# A nanobody against a DUF1462 family protein

The starting design was a nanobody modelled against a DUF1462 family protein from the Terrabacteria group.

Target sequence: MEQPVTVRIFGTLIACREGTVDAWRDTAAFARRALGKRFGNRVAVEYYALFSPEMDRFPEVVALVAAGQGQVPLVFVEGELLSSGGKVSVPDIRRRLEAIGLKPQL

Starting nanobody: EVQLVESGGGLVQPGGSLRLSCAASDYPVSDLNTGWYRQAPGKGREFVAAIFISGSTNYADSVKGRFTISRDNSKNTVYLQMNSLRAEDTAVYYCAALDVLRTGRLYWGQGTQVTVSS

Residues are numbered sequentially along each chain, without an antibody numbering scheme. Nothing was measured in a laboratory: all structures and outcomes were computed predictions.

The nanobody used both its complementarity-determining regions (CDRs) and its framework. It surrounded target Phe51 with Asn33, Tyr37, Phe47, Ala50, Phe52, Ala96, Leu98 and Leu106. Its CDR3 also reached target Thr12 and Ile14 and formed a backbone hydrogen bond with target Val72, while framework Trp108 rested on the target's helical Val62 and Ala66. Each variant was compared with its parent, the best design up to that point.

## 1. Position 105

With leucine in place of Arg105 in CDR3, the nanobody ranked worse. The arginine had grazed target Val65, Ala66 and Gly68, whereas leucine only brushed Gln71. Binder Val100 lost its packing against target Ile14, as did binder Leu106 against target Phe51, so the cost may have come from a shift in the loop. Arginine was retained.

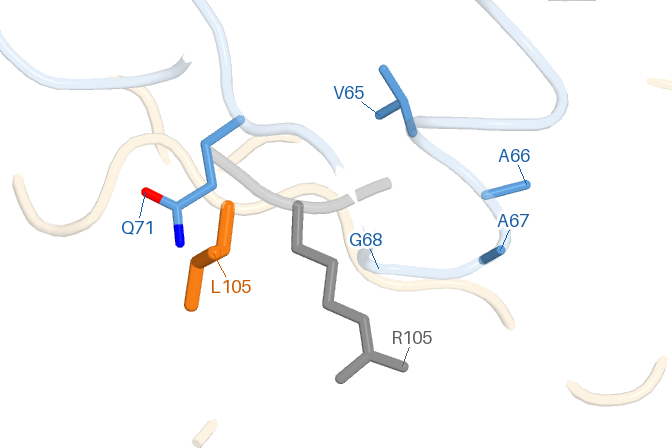
Leucine (orange) in place of Arg105 (gray), with target residues including Val65, Ala66 and Gln71 in blue. In every panel, a dashed line is a polar contact in that particular model; the text counts only contacts that most of the models share.

## 2. Position 103

Glutamine in place of Thr103 in CDR3 left predicted affinity about level. A marginal contact with target Gln71 became a hydrogen bond, which perhaps did little more than replace bonds to water. The mutation was not kept.

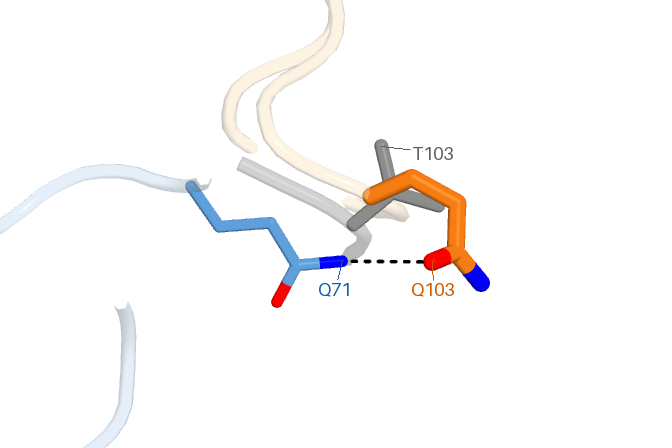
Glutamine in place of Thr103, with target Gln71.

## 3. Position 50

Valine in place of Ala50 in CDR2 made predicted affinity fall steeply. The alanine methyl group had lain against target Phe51, and the variant could not be placed reliably on the target. A branched side chain probably crowded the ring. Alanine stayed.

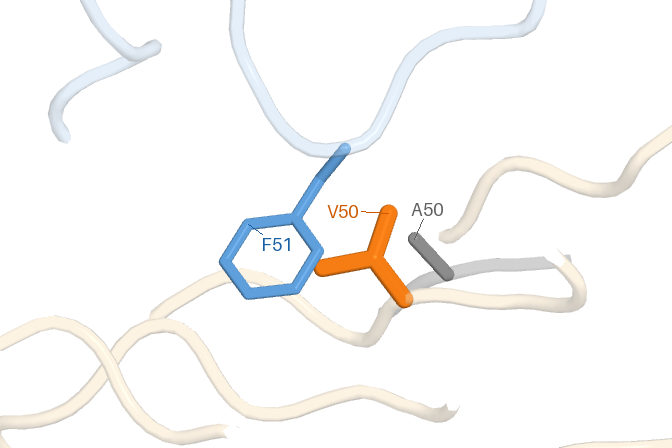
Valine in place of Ala50, with target Phe51.

## 4. Position 50

Phenylalanine in place of Ala50 ranked far worse and was discarded. Aromatic rings often pack well together, but here the alanine's contact with target Phe51 gave way to an uncertain binding mode. Together with the valine result, this suggested room for only a very small side chain.

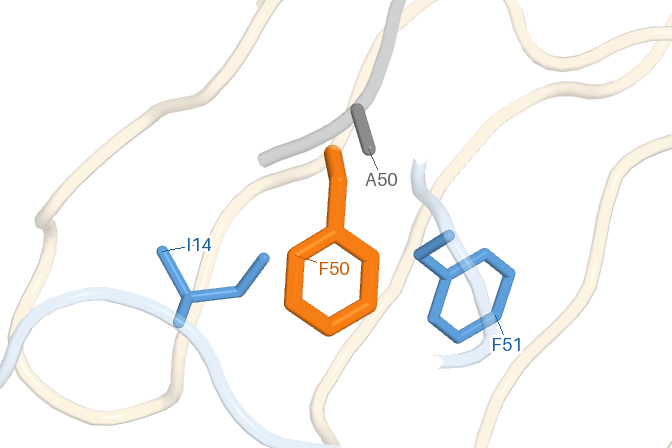
Phenylalanine in place of Ala50, with target Ile14 and Phe51.

## 5. Positions 54 and 106

A variant with aspartate in place of Ser54 and isoleucine in place of Leu106 ranked about the same as the parent. In CDR2, serine had skimmed target Ala15 and Thr20, while aspartate packed against Thr20 and hydrogen-bonded to it. In CDR3, isoleucine kept target Val65 but exchanged Phe51 and Ala66 for Leu50, which binder Leu98 released. Gains and losses may have cancelled, and neither mutation was carried forward.

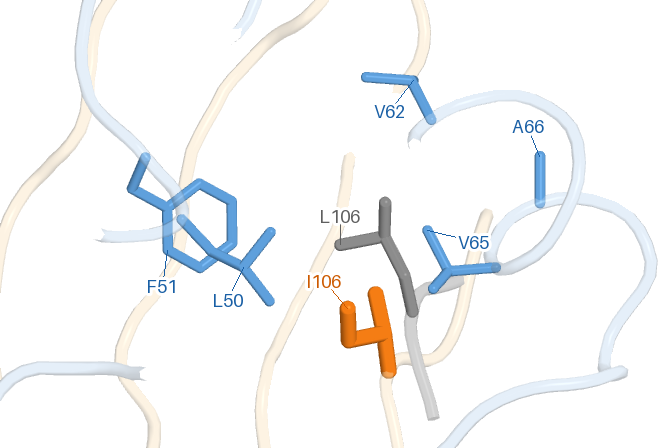
Isoleucine in place of Leu106, with target Leu50, Phe51, Val62, Val65 and Ala66.

## 6. Positions 98 and 104

Predicted affinity rose with valine in place of Leu98 and phenylalanine in place of Gly104, both in CDR3. The smaller valine held on to target Phe51 and Val72 but gave up Thr12 and Leu50. Phenylalanine preserved the glycine's backbone hydrogen bond with target Val72 and added packing against Ile14 and Val72. Framework Tyr37 also gained contacts with target Met55 and Val62.

Covering nonpolar surface with the new ring was a plausible benefit, although this comparison could not separate the two mutations. The variant became the parent.

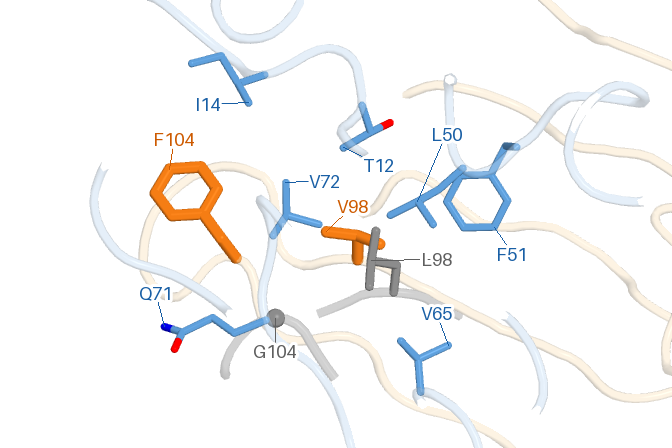
Valine in place of Leu98 and phenylalanine in place of Gly104, with target residues including Ile14, Phe51 and Val72.

## 7. Positions 33 and 106

With serine in place of Asn33 and aspartate in place of Leu106, the nanobody was predicted to bind far worse. In CDR1, serine still met target Phe51 but lacked the asparagine's hydrogen bonds to Thr12 and the Leu13 backbone. The parent's Leu106 had by now settled against target Leu50, Val65, Gly70 and Gln71, of which aspartate kept only Val65. Backbone bonds to target Gly70 and Val72 also disappeared. Lost hydrogen bonds, a charge on nonpolar surface, or both could have been responsible, and the parent stood.

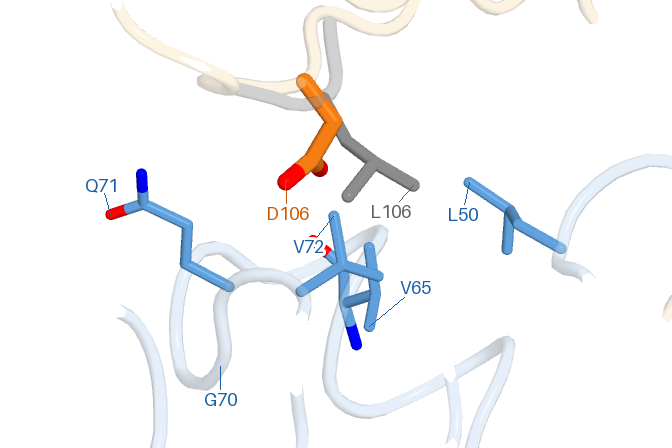
Aspartate in place of Leu106, with target Leu50, Val65, Gly70, Gln71 and Val72.

## 8. Position 96

Isoleucine in place of Ala96, at the base of CDR3, ranked better. Both residues made only glancing contact with target Phe51 in this comparison, so the contacts did not explain the gain. Ile96 was carried forward.

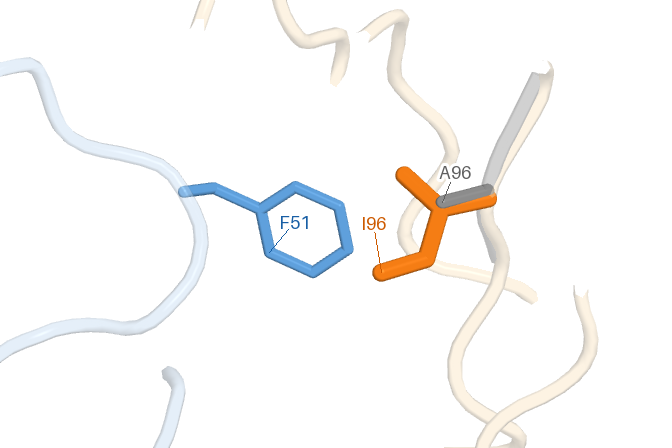
Isoleucine in place of Ala96, with target Phe51.

## 9. Position 106

Isoleucine in place of Leu106, this time alone, raised predicted affinity and gave the next parent. It kept the leucine's packing against target Gly70, Gln71 and Val72 and the backbone bond to Gly70, while also reaching Leu50 and Val65. Branching nearer the backbone apparently suited this hydrophobic patch. The same mutation had brought no net gain in variant 5, where Asp54 accompanied it and the surrounding CDR3 was different.

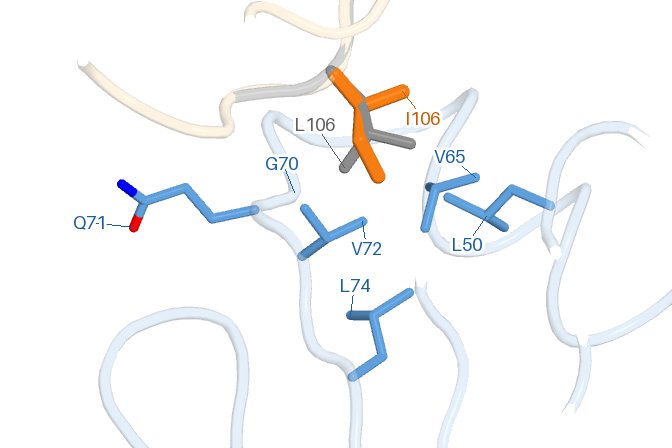
Isoleucine in place of Leu106, with target residues including Leu50, Val65, Gly70 and Val72.

## 10. Positions 34 and 106

Isoleucine in place of Thr34, combined with phenylalanine in place of Ile106, ranked far worse. Either residue at position 34 in CDR1 scarcely reached target Phe51. Phe106 kept its predecessor's packing partners and added target Leu74, but lost the backbone bond to Gly70. The bulky ring may have pushed the backbones apart, though an effect of Ile34 could not be excluded. Both mutations were dropped.

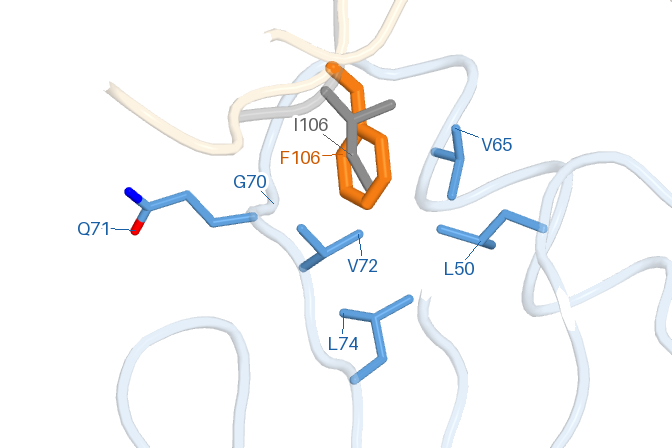
Phenylalanine in place of Ile106, with target residues including Leu50, Val65, Gly70 and Leu74.

## 11. Positions 35 and 106

Serine in place of Gly35 and arginine in place of Ile106 brought a large fall in predicted affinity. Binder Gly35 had lain just within reach of target Phe51, and Ile106 against target Leu50, Val65 and Val72. No dependable arrangement emerged for the variant. A long, charged side chain probably suited that patch poorly, and serine may have added crowding near Phe51. The parent was unchanged.

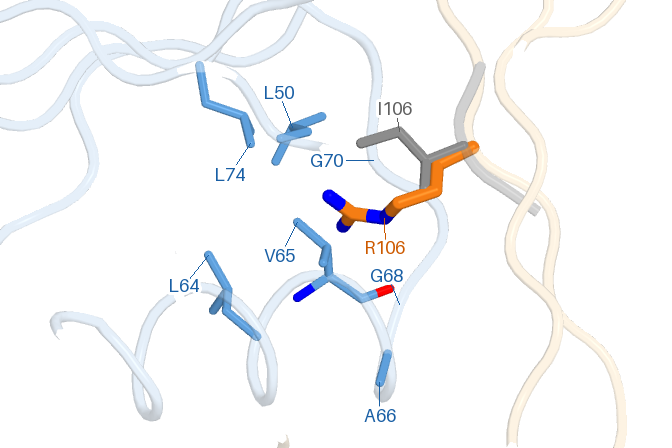
Arginine in place of Ile106, laid onto the parent's pose, with target residues including Leu50, Val65 and Leu74.

## 12. Position 101

Tyrosine in place of Leu101 in CDR3 made no appreciable difference to the ranking. Both side chains rested on target Ala15, and the ring found no further partner. Leucine remained.

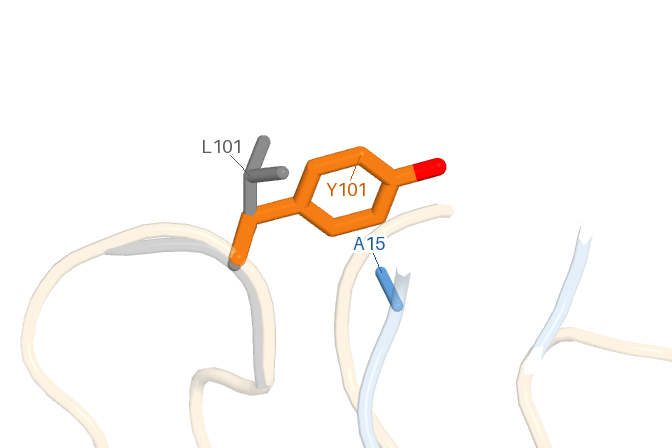
Tyrosine in place of Leu101, with target Ala15.

## 13. Positions 104 and 106

Carrying glycine in place of Phe104 and phenylalanine in place of Ile106, this variant was predicted to bind far worse and was set aside. Glycine kept the backbone bond to target Val72 but lost the packing against Ile14 and Val72. Phe106 again reached target Leu74 while losing the bond to Gly70, strengthening the suspicion that it was too bulky.

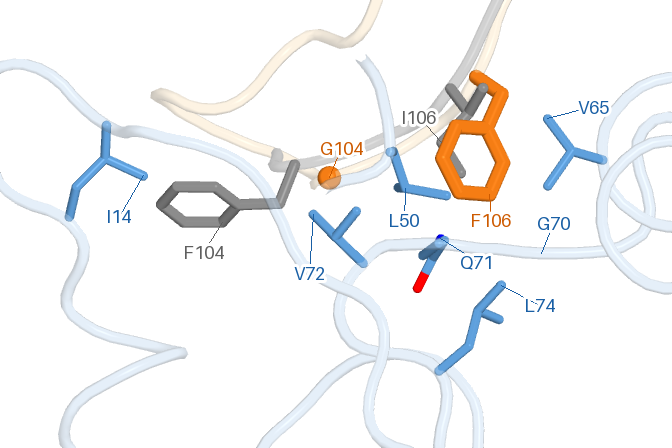
Glycine in place of Phe104 and phenylalanine in place of Ile106, with target residues including Ile14, Gly70, Val72 and Leu74.

## 14. Positions 104 and 106

With tyrosine in place of Phe104 and leucine in place of Ile106, predicted affinity fell. Tyrosine reproduced the contacts with target Ile14 and Val72, whereas leucine lost target Leu50. Reversing the mutation of variant 9 could have accounted for the decline, leaving the effect of the tyrosine hydroxyl unresolved. Neither was adopted.

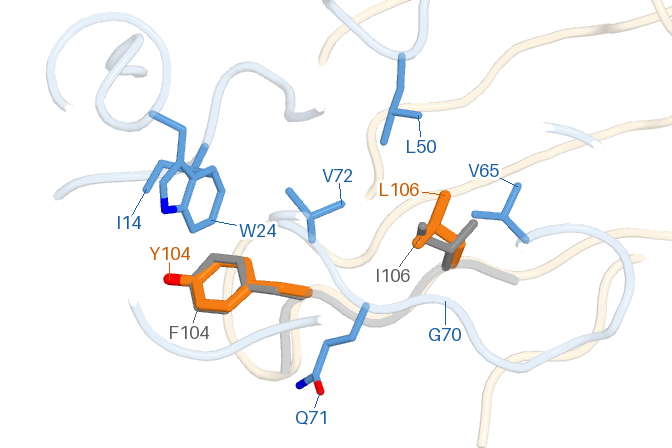
Tyrosine in place of Phe104 and leucine in place of Ile106, with target residues including Ile14, Trp24, Leu50 and Val72.

## 15. Positions 100 and 104

Leucine in place of Val100 together with arginine in place of Phe104 ranked worse. Leucine lay against target Thr12, without the valine's packing on Ile14 or its backbone bond to Ala15. Arginine kept the contacts with target Val72, reached Trp24 and hydrogen-bonded to the Gly86 backbone, but it too left Ile14. The new contacts apparently did not make up for those lost, and the parent was retained.

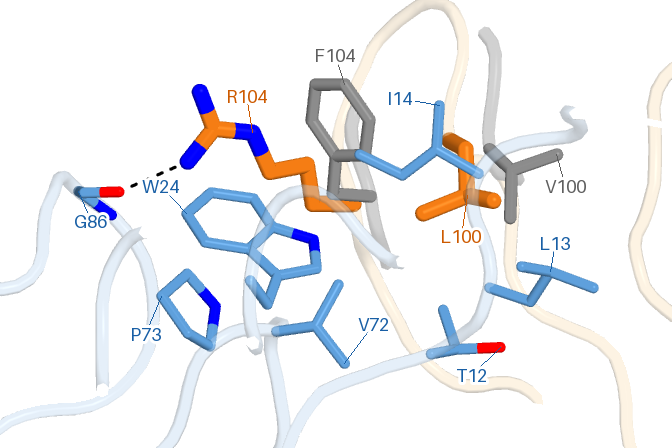
Leucine in place of Val100 and arginine in place of Phe104, with target residues including Thr12, Ile14, Trp24, Val72 and Gly86.

## 16. Position 104

Glycine in place of Phe104, on its own, lowered predicted affinity, and phenylalanine was kept. The backbone bond to target Val72 survived, but packing against Ile14 and Val72 vanished, as did the bond between binder Val100 and target Ala15. This isolated a contribution from the ring, which may also have steadied the loop. The fall was smaller than in variant 13, implying that Phe106 had carried its own cost there.

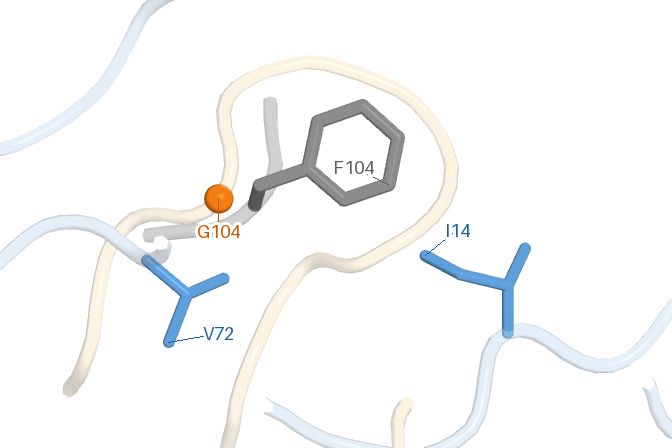
Glycine in place of Phe104, with target Ile14 and Val72.

## The resulting design

The best design was variant 9, with isoleucine in place of Ala96, valine in place of Leu98, phenylalanine in place of Gly104 and isoleucine in place of Leu106. It ranked far better than the start, and its interface was predicted with confidence.

Final nanobody: EVQLVESGGGLVQPGGSLRLSCAASDYPVSDLNTGWYRQAPGKGREFVAAIFISGSTNYADSVKGRFTISRDNSKNTVYLQMNSLRAEDTAVYYCIAVDVLRTFRIYWGQGTQVTVSS

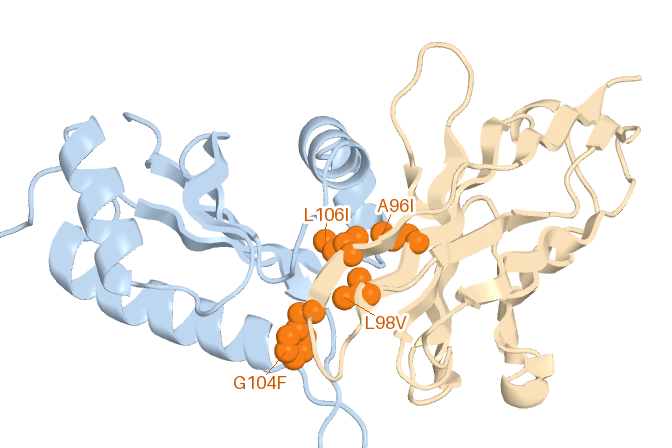
The final complex, with the target pale blue, the nanobody pale orange and the side chains that differ from the start as orange spheres.

The predictions favored a binder that enclosed target Phe51 with aromatic residues at 47 and 52, aliphatic ones at 96 and 98, and a small alanine at 50. Binder Asn33 and Asn58 supplied hydrogen bonds around this core, though neither was tested alone. In CDR3, the preferred arrangement had Phe104 covering target Ile14 and Val72, Val100 beside target Ile14, and Ile106 against target Leu50 and Val65, with backbone hydrogen bonds to target Ala15, Gly70 and Val72.

The changes to avoid were enlarging binder residue 50, removing the ring at 104 and putting leucine in place of Arg105. Charged or aromatic residues at 106 also appeared unfavorable, though they were tried only alongside other mutations. Variants that added side-chain hydrogen bonds at the rim gained no predicted affinity, suggesting that this target was better served by well-fitted hydrophobic side chains that left the backbone pairing intact.